Engineer: The target is acyl carrier protein from Burkholderiales: MSNKERYDQVFEKCFSVQPGVLDEKFVYNCIPAWDSVGHMGLIAALEEEFDIMMDTEDIIEFGSYTVGIEKLKKYGVDISA

The starting antibody Fv is: VH: QVQLQQSGADLVRPGASVKLSCTASGFTVTDDPIHWVKQRPEQGLEWIGRIKLRRGKTKYAPKFQDKATLTADTSSNTAYLQLSSLTSEDTAVYYCGRGSIMVSWGQGTTLTVSS VL: DIVMTQSQKLMSTSVGDRVSITCKASQIVYSNVAWYQQKPGQSPKPLIYLASTRHTGVPDRFTGSGSGTDFTLTINNVQSDDLADYFCLQNYDGLRTFGAGTKLELK

In silico complex, binder last:
Amino acid sequence: MSNKERYDQVFEKCFSVQPGVLDEKFVYNCIPAWDSVGHMGLIAALEEEFDIMMDTEDIIEFGSYTVGIEKLKKYGVDISA
Amino acid sequence: QVQLQQSGADLVRPGASVKLSCTASGFTVTDDPIHWVKQRPEQGLEWIGRIKLRRGKTKYAPKFQDKATLTADTSSNTAYLQLSSLTSEDTAVYYCGRGSIMVSWGQGTTLTVSS
Amino acid sequence: DIVMTQSQKLMSTSVGDRVSITCKASQIVYSNVAWYQQKPGQSPKPLIYLASTRHTGVPDRFTGSGSGTDFTLTINNVQSDDLADYFCLQNYDGLRTFGAGTKLELK
């Protein structure tokens, strides 16, 4: 699977959403499941999937699907490829 | 300021176990994954595994699954690599590395397994 | 396991030359490749991650390129300080696999 497919699958599993909703408008709190508890669940799942550990600032600033793609570059993960 | 200080060279007999250390300064071992890498003379680098202490998770390369055990101690800010049932194949330099892209490396520990 | 193949074990060059060191993955790894430099008696030092992104402090004469399966580290204007072993690494599948290395030496 590509990194984009892996990234999307993490979101789909964490939030029980369809692939088509994952775009720049998919942001923290846009659905009830993406609250503070859901956020930490998402971060934990991404760290497991891509074998990274995000620092606190990046976790706090991870405000949307597209922001997350940019944040992962710092950890050597290219989603757009 | 970020440093990984590894334990000194060790000489051990076949069949024994050894525990190599990697002490962090300038960061806490809970903040980053700590990786371990083996290098034998005239051979390349082999990734052994890594520990993510904040998540309580370890991951090992299949070759090292039954050879290596990774632990850490937050009170001493030190990561450990334990190698069991030592053979001459375990004679190598062992490095620890910090972070998902291994941006900082320790100086290496030479392990010699000899009868 | 993903195998990283560096077919060039030893390369001879001259100061000022351009050198290209290759690395091939046994399956698609996209851009999840890093390069490391190791000088005799020293630990490895990071050069490149994400196939083409230079680590902080790495001179811009070091250039990474490629995606998918075929990757290249290019050293422009080789300096004597660049004489070392060079290793590629993949980090795509949750494991890490190094290439066997390429030694760069002076003619």

Analyst: Every structure and binding outcome discussed here is computed rather than measured.

Engineer: Numbering each chain sequentially, with H: for heavy, L: for light and no prefix for the target, the first trial is L:Y92→W in CDR-L3. The tyrosine packs against N3, hydrogen-bonds to the M1 backbone, and bonds to R6 through its own backbone. What happens?

Analyst: Predicted affinity decreases sharply, and the model cannot place the antibody reliably. The larger indole, lacking a hydroxyl, probably fits poorly against the target's N-terminus.

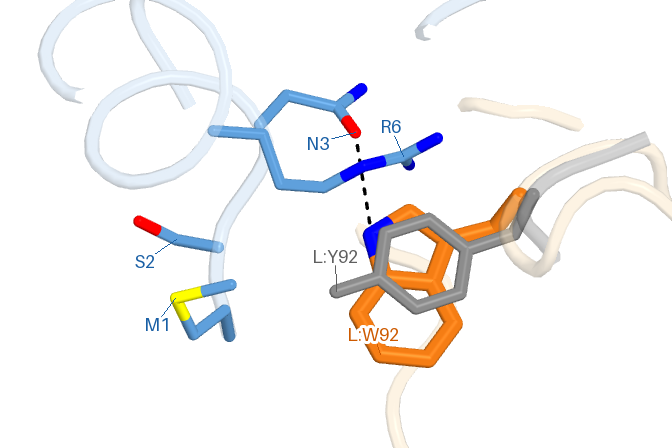
L:Y92→W beside M1, S2, N3 and R6, with the old side chain gray, the new one orange and target residues blue. The close-ups each come from a single predicted structure, whose polar contacts are dashed; the description keeps to bonds found in a majority of the models.

Engineer: What about L:L50→V in CDR-L2, where leucine lies against K73, G76, V77 and D78?

Analyst: This is expected to be a much stronger binder, and it becomes the template, the design that further mutations build on. Valine touches the same four residues. L:Y30 trades A81 for M1, while H:R50 and H:S100 lose packing on D51 and I52. These contacts don't explain the gain, though a shorter side chain may seat more easily.

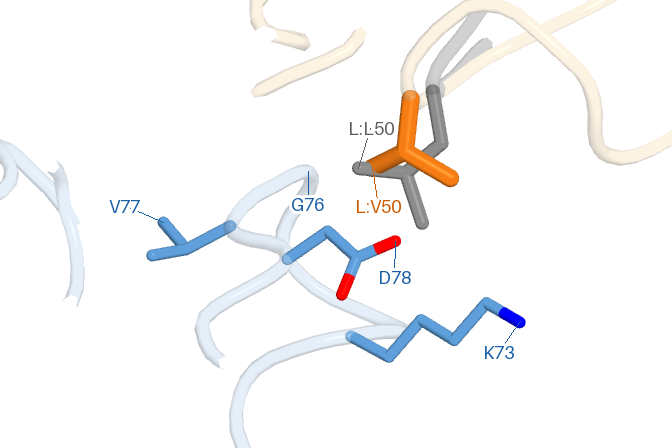
L:L50→V with target residues K73, G76, V77 and D78.

Engineer: The neighboring framework tyrosine rests on K73 and K74. How does L:Y49→F fare?

Analyst: By the model, it is far less likely to bind. The ring leaves both lysines and meets G76 instead, suggesting that the hydroxyl helps position it.

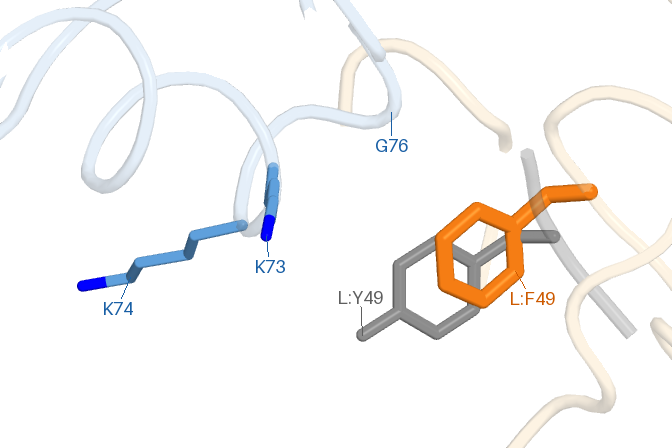
L:Y49→F with target residues K73, K74 and G76.

Engineer: In CDR-H3, isoleucine only grazes K74, Y75 and G76. What does H:I101→T do?

Analyst: It brings a large decrease in predicted affinity. Threonine still brushes Y75 and G76 but misses K74. Such faint contacts explain little, although isoleucine's nonpolar bulk may support the loop.

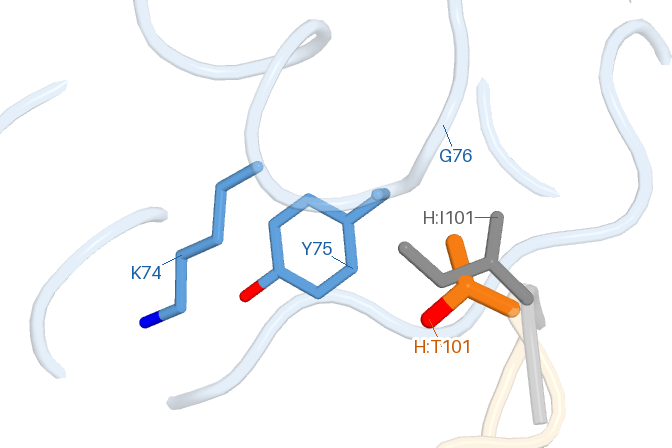
H:I101→T with target residues K74, Y75 and G76.

Engineer: And L:Y49→K, replacing the ring that lies on K73 and K74?

Analyst: The expected result is a weaker binder. Lysine hardly reaches either residue, and L:V50 loses K73. Like charges may repel, but neutral phenylalanine also loses ground, so the site seems to suit tyrosine's ring and hydroxyl together.

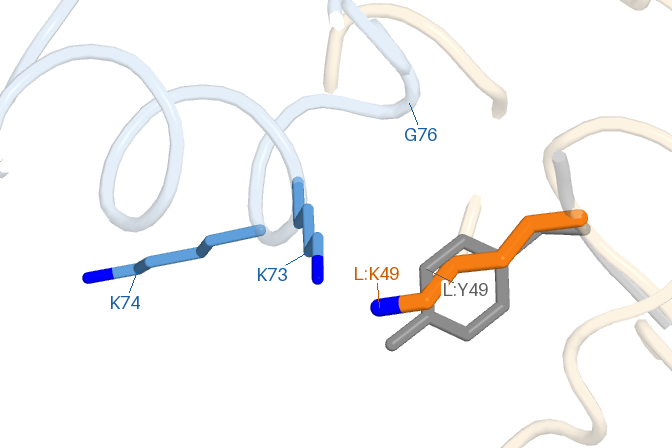
L:Y49→K with target residues K73, K74 and G76.

Engineer: Next is L:G94→E in CDR-L3, where glycine makes only glancing contact with D51.

Analyst: Binding becomes far less likely by the model, which finds no dependable arrangement for the complex. A carboxylate placed beside D51 would plausibly repel it.

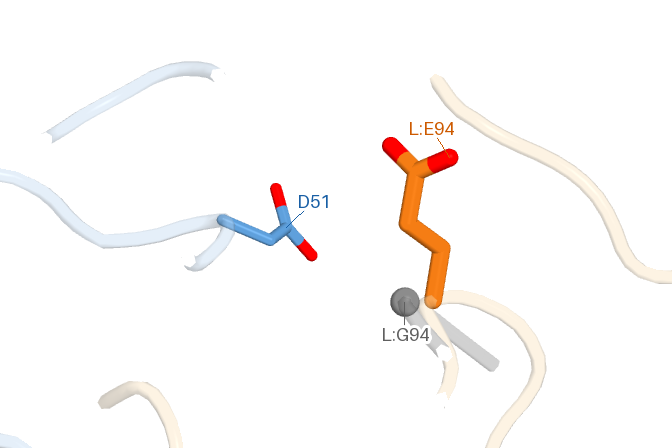
L:G94→E near target D51, with the variant laid onto the earlier design's pose.

Engineer: In CDR-H2, H:R50 forms a salt bridge with D51. What follows from H:R50→T?

Analyst: Predicted affinity decreases greatly. Threonine has no lasting contact with the target, and L:V50 loses K73. H:R54 gains a hydrogen bond to the M54 backbone and H:R55 packs against M53, but apparently neither replaces the charge pair.

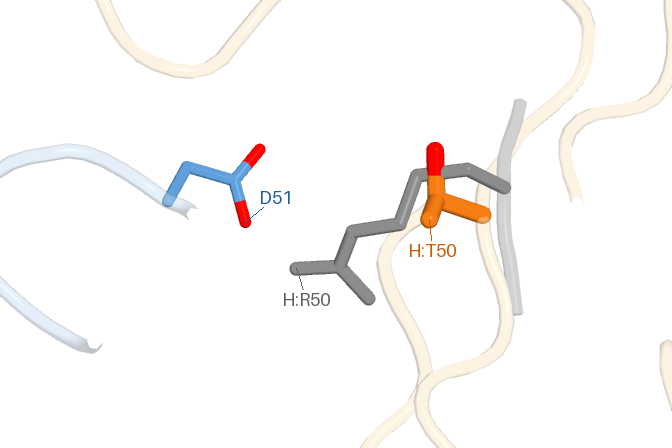
H:R50→T with target residue D51.

Engineer: How about L:N32→Y in CDR-L1, where asparagine hydrogen-bonds to N3?

Analyst: A much weaker binder is expected, and its placement on the target is uncertain. The ring may be too big for a spot that suits a small amide.

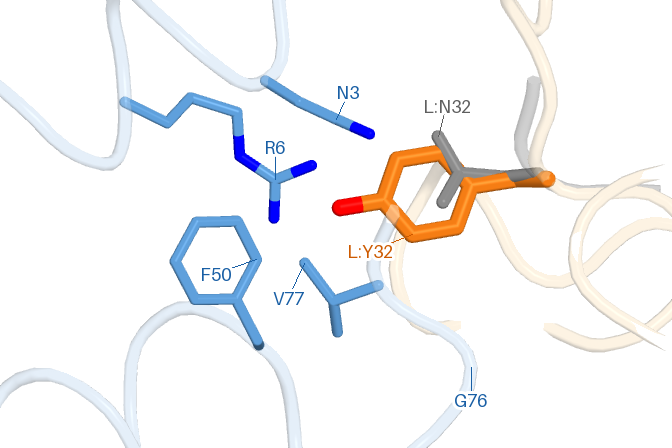
L:N32→Y with target residues N3, R6, F50, G76 and V77.

Engineer: What if H:R50→L replaces the arginine paired with D51?

Analyst: The model makes this less likely to bind. Leucine packs against D51, and L:Y92 loses its bond to R6. H:I101 settles on G76, and new salt bridges join H:K52 to E48 and H:K59 to D51. That substitute charge may be why the loss is milder than with threonine.

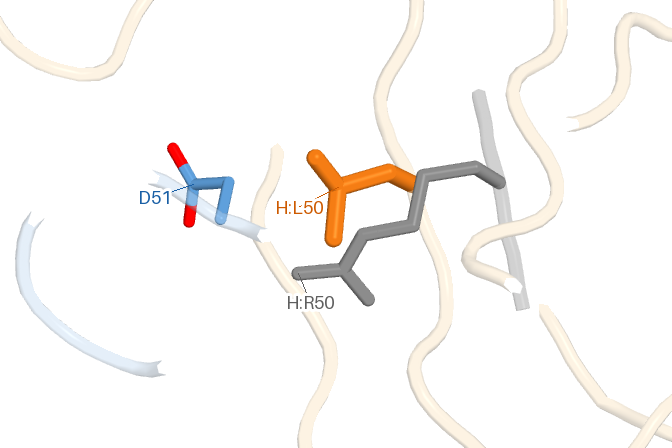
H:R50→L with target residue D51.

Engineer: Also in CDR-H2, H:R55 makes a salt bridge with E47. What does H:R55→Y give?

Analyst: Predicted affinity increases, and the mutation joins the template. Tyrosine hydrogen-bonds to E47 and packs against both E47 and M53. H:K52 adds packing on D51 and a bond to the I52 backbone, and H:S100 regains I52. The ring probably helps by covering nonpolar surface while keeping a polar link to the glutamate.

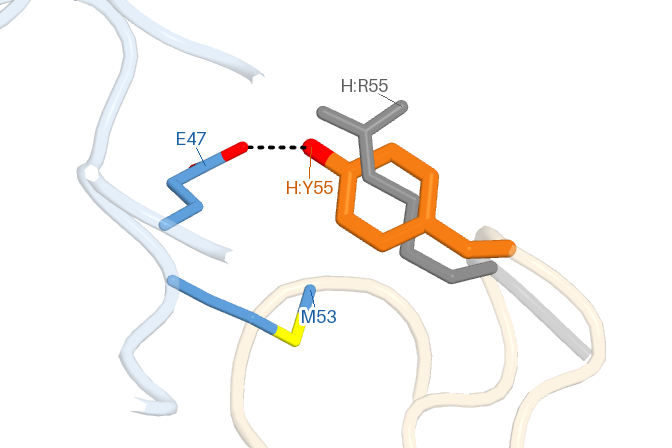
H:R55→Y with target residues E47 and M53.

Engineer: Then comes H:I101→A, at the isoleucine that skims K74, Y75 and G76.

Analyst: This one is expected to bind much more weakly. Alanine only brushes G76. H:S100 loses I52, L:V50 loses K73, and L:T53 loses its hydrogen bond to K73. Together with the threonine result, this suggests that isoleucine's bulk holds its neighbors in place.

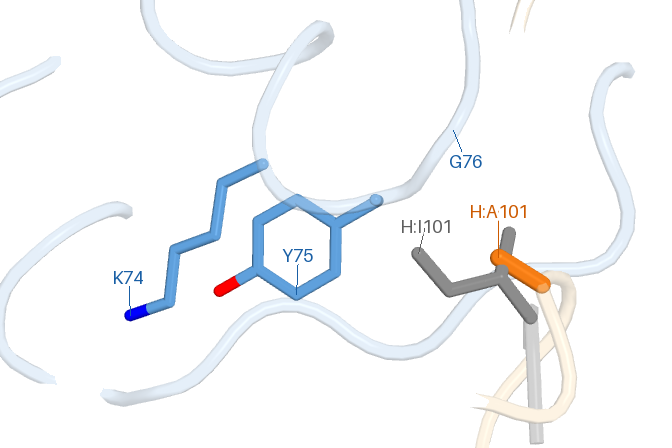
H:I101→A with target residues K74, Y75 and G76.

Engineer: How does H:R50→W compare with the arginine and its salt bridge to D51?

Analyst: Predicted affinity decreases steeply. Tryptophan packs against D51 and hydrogen-bonds to it, but H:K52 loses its bonds to the E47 and I52 backbones, and H:S100 loses I52. All three neutral replacements do worse, which points to a need for arginine's charge and reach.

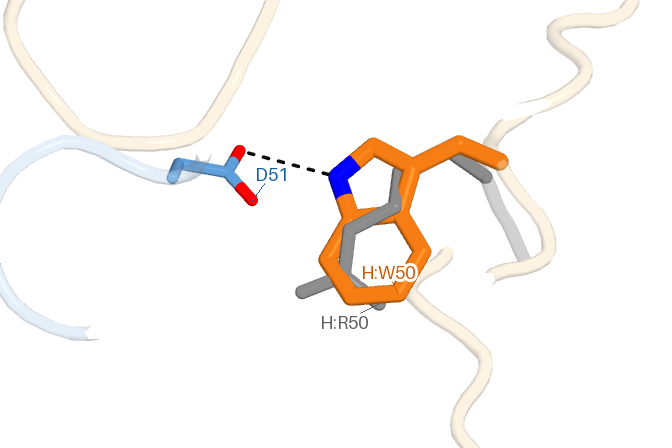
H:R50→W with target residue D51.

Engineer: What about L:G94→S, at the glycine just within reach of D51?

Analyst: The model rates it more likely to bind, so the template takes it on. Serine packs against D51 and hydrogen-bonds to it. H:I101 now packs on G76, and L:N91 bonds to that residue's backbone, although L:R96 loses its salt bridge to D51 and H:K52 its packing there. A small neutral donor seems to suit this aspartate in a way glutamate cannot.

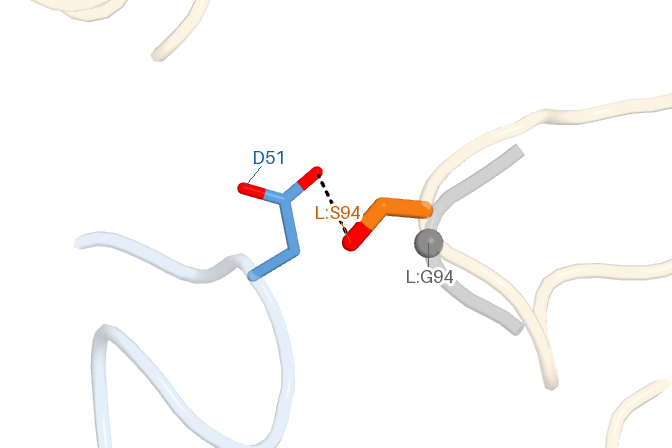
L:G94→S with target residue D51.

Engineer: In CDR-H1, H:D32 lightly touches M53. What does H:D32→S change?

Analyst: Predicted affinity is about the same, so the template keeps aspartate. Serine's contact with M53 is equally faint, suggesting that neither side chain contributes much.

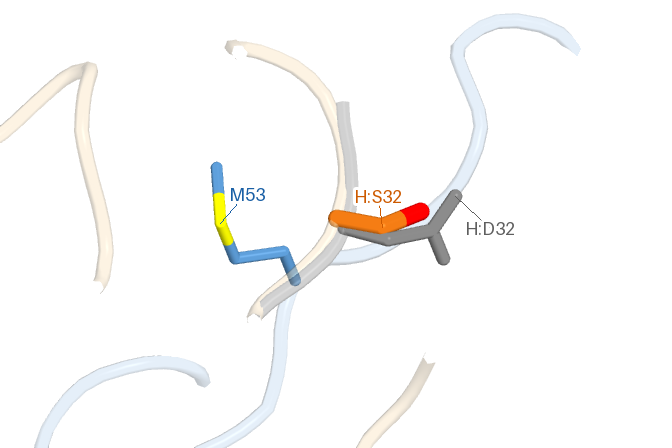
H:D32→S with target residue M53.

Engineer: Valine sits against K73, G76, V77 and D78. What happens if L:V50→L restores the starting residue?

Analyst: A far weaker binder is expected. Leucine touches the same four residues and L:S31 gains a hydrogen bond to D78, but L:Y49 and L:T53 both lose K73. The longer side chain may push its neighbors off that lysine, which fits the earlier preference for valine.

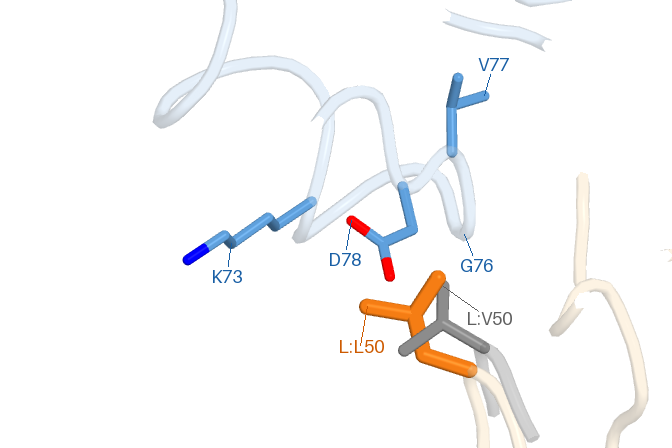
L:V50→L with target residues K73, G76, V77 and D78.

Engineer: And H:S100→A in CDR-H3? Serine packs against I52 and hydrogen-bonds to the Y75 backbone.

Analyst: By the model, binding is about as likely as before, and serine stays. Alanine keeps I52 but not the hydrogen bond, while L:R96 recovers its salt bridge to D51. Either the hydroxyl matters little or the two changes offset each other.

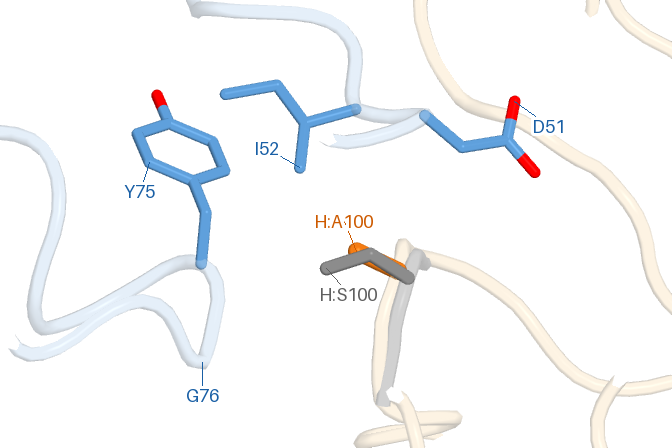
H:S100→A with target residues D51, I52, Y75 and G76.

Engineer: In CDR-H1, proline rests against M53. How does H:P33→I do?

Analyst: Predicted affinity is essentially unchanged, and proline is retained. Isoleucine reaches I52 as well as M53, so extra nonpolar contact here seems tolerated but unrewarded.

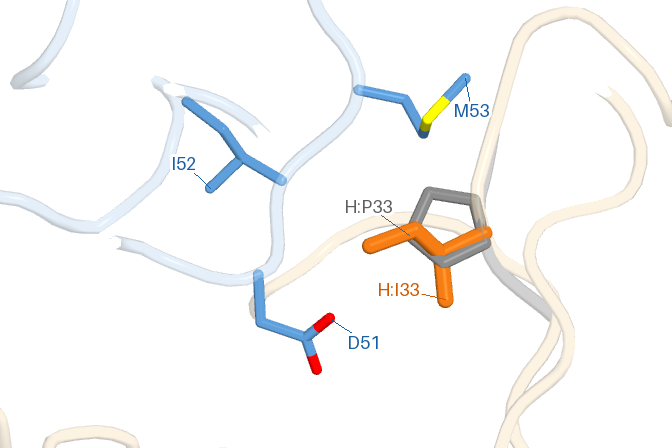
H:P33→I with target residues D51, I52 and M53.

Engineer: Which design is best overall?

Analyst: The one carrying L:L50→V, H:R55→Y and L:G94→S. It is expected to be a much stronger binder than the start, and its modelled interface is confident. Its sequence is: VH: QVQLQQSGADLVRPGASVKLSCTASGFTVTDDPIHWVKQRPEQGLEWIGRIKLRYGKTKYAPKFQDKATLTADTSSNTAYLQLSSLTSEDTAVYYCGRGSIMVSWGQGTTLTVSS VL: DIVMTQSQKLMSTSVGDRVSITCKASQIVYSNVAWYQQKPGQSPKPLIYVASTRHTGVPDRFTGSGSGTDFTLTINNVQSDDLADYFCLQNYDSLRTFGAGTKLELK

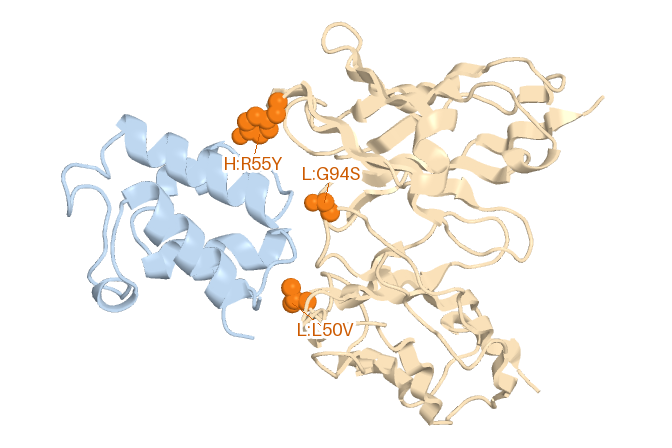
The whole final complex, with the target pale blue, the binder pale orange and side chains that differ from the start as orange spheres.

Engineer: So what does this target want from a binder?

Analyst: On its acidic stretch, the predictions favor arginine at H:50 and a small hydrogen-bond donor at L:94, both facing D51, with tyrosine at H:55 against E47. H:K52 and H:K57 add salt bridges to D51 and E48, though neither is varied in these trials.

Along K73 to D78, they favor tyrosine at L:49, compact valine at L:50 and nonpolar isoleucine at H:101. At the target's N-terminus, they favor keeping the hydrogen bonds of L:N32 and L:Y92. H:32, H:33 and H:100 each tolerate the one substitution tried.

The predictions argue against an acid beside D51, a neutral residue at H:50, phenylalanine or lysine at L:49, a smaller side chain at H:101, and added bulk at L:32, L:50 or L:92.